A binder for this site on a Bacillota type I restriction modification DNA specificity domain-containing protein faced a mixed chemical problem. Aromatic rings lay among amides, charged side chains and exposed loop backbone, so covering the nonpolar surface also meant finding partners for polar groups that would otherwise bond to water.

Target sequence: MKMIKLCDLASYINGYAFKPEDRGDVGLPIIRIQDLTGNAHDLGFYNGEYPPKIEINNGDVLISWSASLGVYVWNRGKALLNQHIFKVVFDKEHIDKNYFVYALMCKLSEMKTKNSWCNYETYYKKRL

Starting nanobody (VHH): QVQLQESGGGLVQAGGSLRLSCAVSGITYPLEFMYWYRQAPGKQRELVAIIRIAGLAMYADSAKGRFTISRDNTKNTVYLQMDNLKPEDTAVYYCNAADDDVSYWGQGTQVTVSS

Folding the sequences together gives this model.
């Protein structure tokens, strides 16, 4: 077991900077922080070209870095990630996804007050 | 009509410094997030830094320790201080102002770092 920075555990992909005119009635849903934290009355859709990296699918881990700081496991189908939400890509260290989510949840209050949230260190075991 | 105008780009030798500015006009209130992105020739646009309205900042790995993002909410302006510049920092730098509902982009400013 060793301490490691969140930045060294995974990659964090920021969502796409959709413009107001990008939100329509057709295509894939755009997921905003308000769609993660509350009852979204007016879910927006996008039917244009987008970078593949902002696509989210069931099981993806999402982190919102705002006043509504949180960690989420996505489970509502294929969608497009809006700006200020980060998709976690486990491409650096072998870490259990459920453990990662649990560890982040334990650190959320500390992360809200820090300048760079991914500089947080946490304990993890090598691949279980 | 919200507009973002970047300035402060140019040609600089490796090891040098530049300070980018981005002024937001068309609204009188600051937005929650201000970003700097960059796009080098033949590459995809990448995040450089983010700063929240309260002044908390996040940096991409390539920018840490060399770049500093700051903002002046009374002038509705964001800055990027770039020190110890490397040829790999050559790119068009884009300002972006956003919250959960809106996102506005500038036209970009060229930064060229010669070896």

Residues are numbered sequentially along each chain, without antibody conventions. Of the nanobody's binding loops, CDR1 initially lay against target W65 and H84, CDR2 against W65, F86 and the loop around N115, and CDR3 against R32–Q34 and N82–H84. All structures were computer models, and the effects on binding were predicted from them rather than measured.

## Mutant 1: F33Q and L56T

F33Q and L56T together were predicted to destabilize the starting complex. Binder F33 in CDR1 and L56 in CDR2 had both rested against target W65, and polar replacements may have covered its indole less well. The mutant could not be placed reliably, so its contacts were unknown, and the starting design was retained.

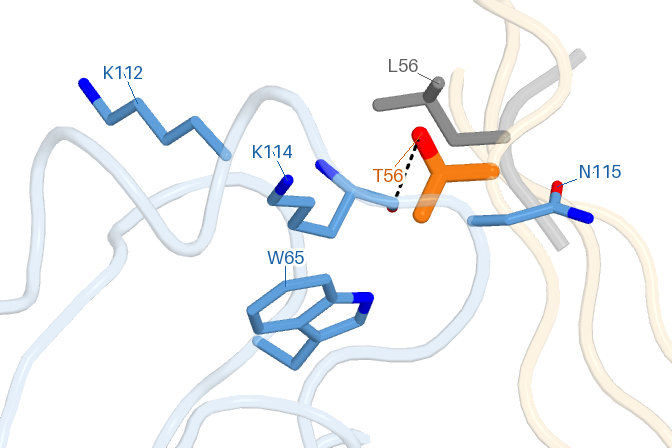
L56T near target W65, K114 and N115, with the old side chain gray, the new one orange and target residues blue. Here and below, any dashes link polar atoms that lie close in one sampled model; the text counts only contacts that most of the models share.

## Mutant 2: R52N

With R52N in CDR2, predicted binding was much stronger. Arginine had lain against target W65 and S66; asparagine still touched W65 and hydrogen-bonded to the backbone of both, suggesting that a short amide fitted this loop better. Binder E32 and A54 also gained contacts with target A67, although some hydrogen bonds elsewhere were lost. This became the best design so far.

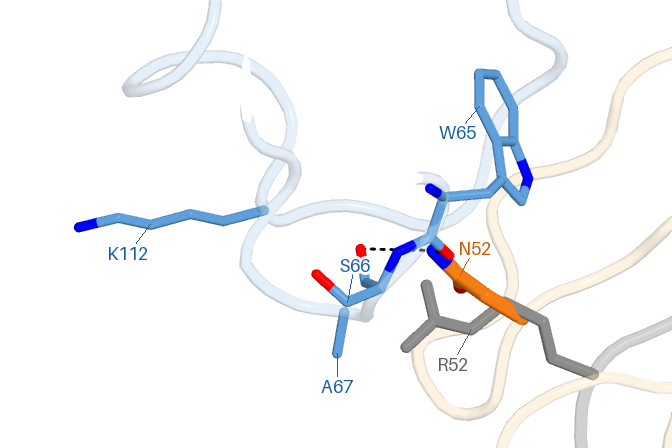
R52N beside target W65, S66 and A67.

## Mutant 3: Y35L and D99E

Adding Y35L and D99E to the R52N design was computed to be strongly unfavorable. In CDR1, Y35 had covered target Q83 and H84 and hydrogen-bonded to the latter, whereas leucine kept only the packing against H84. In CDR3, E99 lacked the backbone hydrogen bond that D99 had made to the same histidine. Either loss could have mattered, and the pair was dropped.

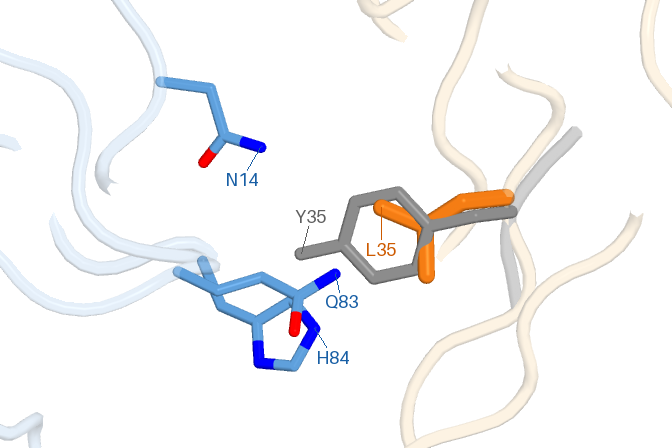
Y35L with target N14, Q83 and H84.

## Mutant 4: Y35L and S103R

Combining Y35L with S103R made predicted binding much weaker than that of the R52N design. Binder S103 in CDR3 had only grazed target Q83, and the mutant had no dependable modelled position. The recurrence of Y35L cast suspicion on it without isolating its effect.

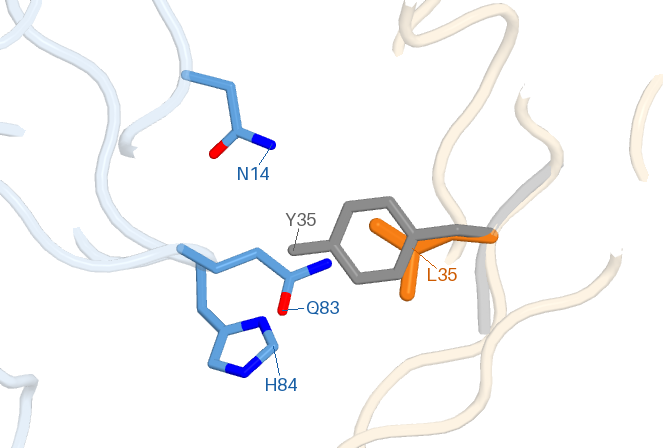
Y35L superimposed on the earlier design's pose, near target N14, Q83 and H84.

## Mutant 5: Y35P

Y35P alone was predicted to destabilize the complex greatly. Proline scarcely reached target Q83 and H84, and the hydrogen bonds from binder Y35 and D99 to H84 disappeared. Its ring may also have strained the backbone. Gains elsewhere, including a salt bridge from binder K64 to target D8, evidently did not compensate.

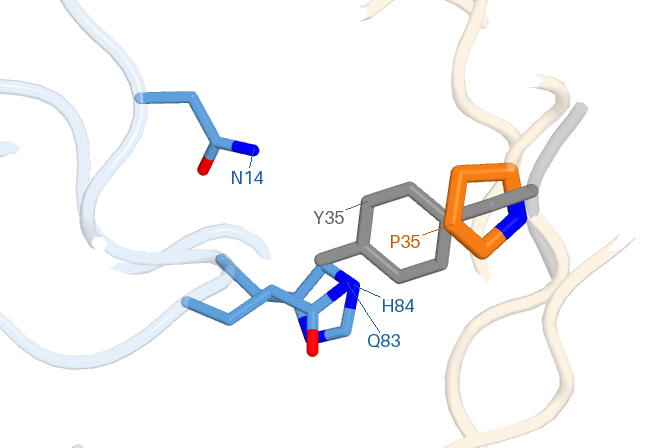
Y35P beside target N14, Q83 and H84.

## Mutant 6: F33G and D99N

F33G with D99N left predicted binding essentially unchanged. Glycine gave up the ring's packing against target I33, W65 and S66 and only brushed H84, while N99 made no lasting contact. New hydrogen bonds from CDR3 to target R23, N82 and Q83 may have offset these losses. The R52N design remained the best so far.

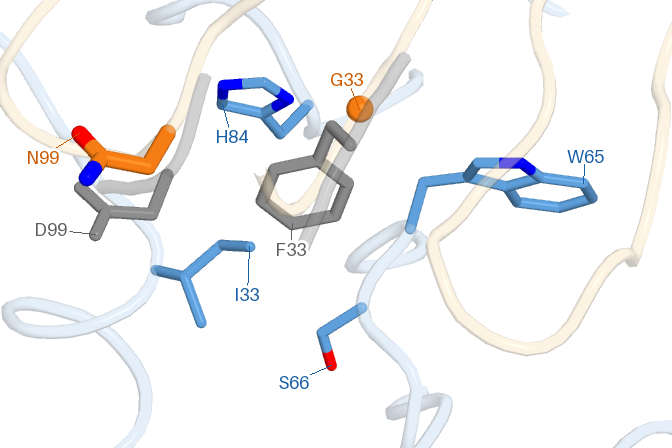
F33G and D99N with target I33, W65, S66 and H84.

## Mutant 7: E32D

The CDR1 substitution E32D was computed to be unfavorable. Glutamate had hydrogen-bonded to the backbone of target A67, but aspartate found no steady partner. Since the charge was conserved, the likely cause was the reach lost with one methylene group.

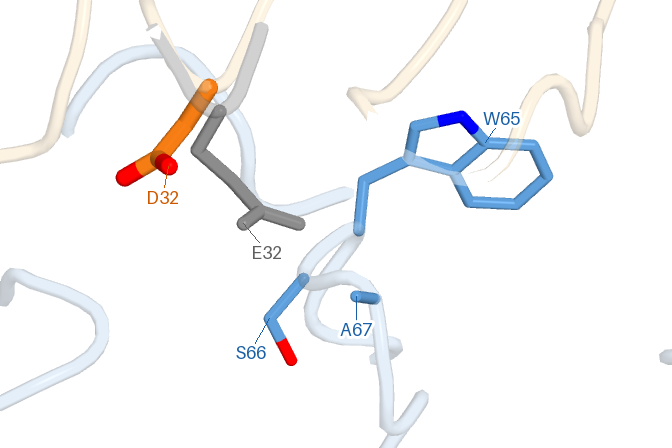
E32D near target W65, S66 and A67.

## Mutant 8: Y35V

Predicted binding was far weaker with Y35V. Valine made only glancing contact with target H84, and binder N52 and L56 lost hydrogen bonds to target W65. Like leucine and proline, valine lacked both the aromatic ring and the hydroxyl, suggesting that tyrosine suited this polar patch by packing and hydrogen bonding at once.

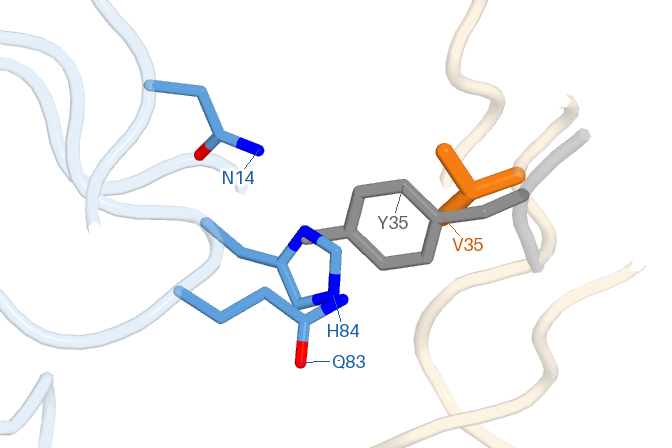
Y35V alongside target N14, Q83 and H84.

## Mutant 9: I53S and G55E

I53S and G55E, both in CDR2, were predicted to stabilize the complex relative to the R52N design. Position 53 remained in marginal contact with target A67. Whereas G55 had only skimmed target K114 and N115, E55 paired its backbone with theirs and leaned against K114. Closer loop pairing was a plausible explanation, although the substitutions were not tested separately. Both were carried forward with R52N.

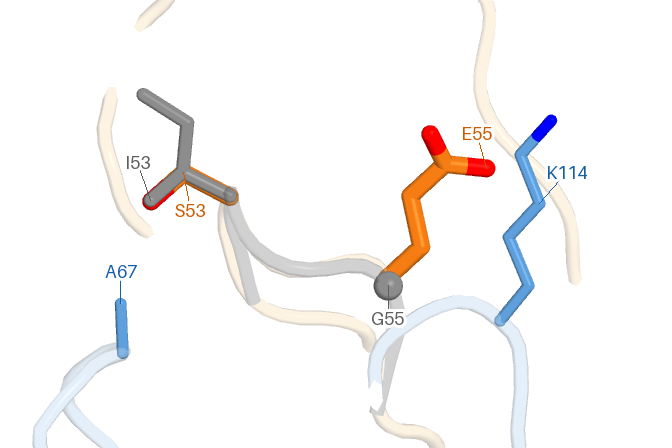
G55E and I53S with target A67 and K114.

## Mutant 10: V102D and S103N

In CDR3, V102D with S103N was computed to be favorable. V102 had lacked a steady partner, but aspartate formed a salt bridge with target K19 and lay against P20. Asparagine exchanged serine's faint contact with target Q83 for a hydrogen bond to the F18 backbone, and its own backbone bonded to K19. The pair apparently extended the polar interface, and both joined the best design so far.

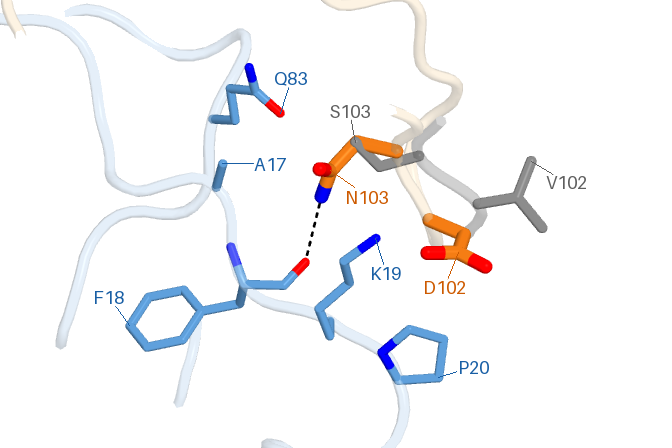
S103N and V102D near target F18, K19, P20 and Q83.

## Mutant 11: L56S

L56S gave much weaker predicted binding and was not kept. Leucine had nestled among target W65, L69, N115 and S116. Serine still touched W65 and added a hydrogen bond to the N115 backbone, but lost the wider packing, while binder N52 and E55 lost hydrogen bonds nearby. The new polar contact seemed a poor exchange for nonpolar bulk.

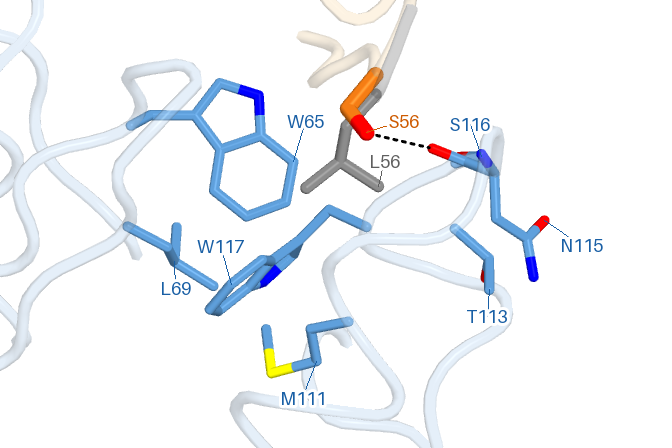
L56S among target W65, L69, N115, S116 and W117.

## Mutant 12: M58R and N103L

Together, M58R and N103L were predicted to destabilize the complex severely. In CDR2, methionine had fitted among target Y12, W65, F86 and W117, where burying a charge could be costly. Leucine at binder position 103 could not reproduce the side-chain hydrogen bond to target F18. No trustworthy binding geometry emerged, so both explanations remained conjectures.

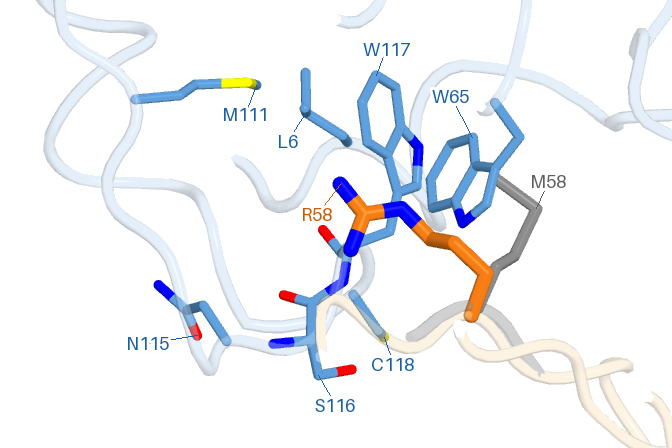
M58R superimposed on the earlier design's pose, near target W65, W117 and C118.

## Mutant 13: F33Y

F33Y was computed to be unfavorable. The ring still lay against target W65, S66 and H84 but no longer against I33, and binder D100 lost contacts with target R32 and I33. The added hydroxyl may have disturbed this meeting point of CDR1 and CDR3.

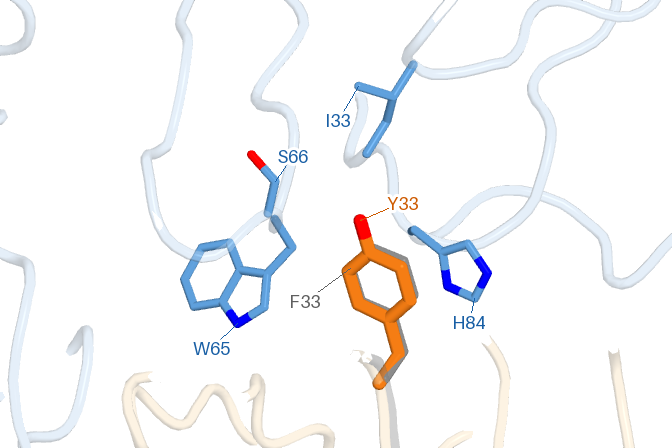
F33Y beside target I33, W65, S66 and H84.

## Mutant 14: F33V and N103Y

With F33V and N103Y, predicted binding was far weaker. Valine retained contact with target W65 and H84 but lost I33 and S66. Tyrosine spread across target A17–P20 without the hydrogen bonds of N103, and binder N52 and L56 lost theirs to target W65. The penalty could not be assigned to either substitution, and neither was kept.

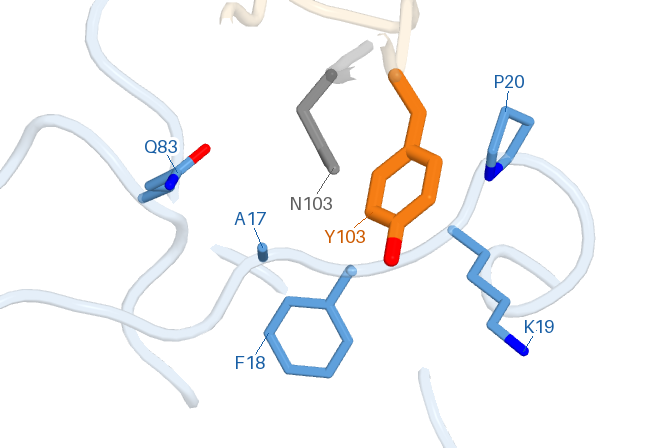
N103Y alongside target A17, F18, K19 and P20.

## Mutant 15: F33A

F33A was predicted to destabilize the complex strongly. Of the ring's target partners, alanine kept only H84, and binder N52 and D99 lost hydrogen bonds to target W65 and H84, respectively. Lost bulk alone was an incomplete explanation, because the smaller glycine had been tolerated alongside D99N. Compensation by CDR3 in that mutant was possible but unproven.

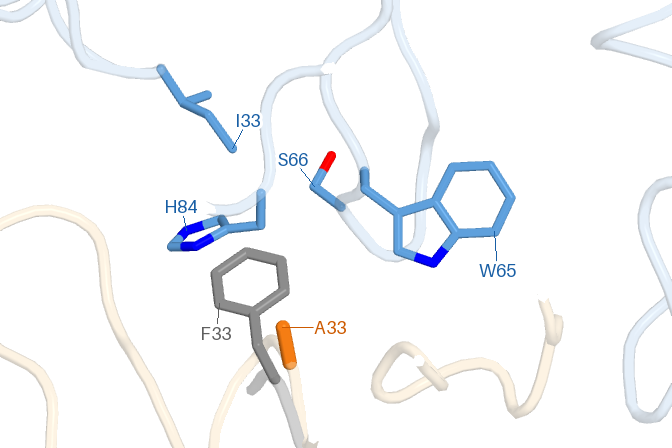
F33A with target I33, W65, S66 and H84.

## The resulting design

The best design overall carried R52N, I53S, G55E, V102D and S103N. Its interface was modelled with confidence, and its predicted binding was much stronger than that of the starting nanobody.

Final sequence: QVQLQESGGGLVQAGGSLRLSCAVSGITYPLEFMYWYRQAPGKQRELVAIINSAELAMYADSAKGRFTISRDNTKNTVYLQMDNLKPEDTAVYYCNAADDDDNYWGQGTQVTVSS

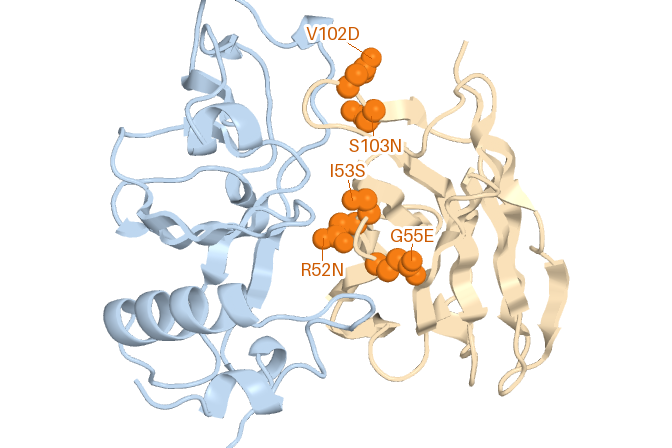
The final complex, with the target pale blue, the binder pale orange and side chains that differ from the start as orange spheres.

The predictions favored a binder that covered the target's rings: Y35 packing against and hydrogen-bonding to target H84, and nonpolar L56 and M58 around target W65. Phenylalanine was the safest choice at binder position 33. Around this core they favored polar groups of suitable reach, with N52 and E32 meeting the target's W65–A67 backbone, E55 lying along K114 and N115, and D102 and N103 engaging F18 and K19. Evidence for binder positions 55, 58, 102 and 103 came only from paired substitutions, and D100 and D101, which met target R32–Q34, were never varied.

The predictions argued against replacing the binder's Y35 with aliphatic residues, shortening E32, making L56 small and polar, or changing F33 alone to alanine or tyrosine. More tentatively, they disfavored a charge at position 58 and a bulky replacement for the amide at 103.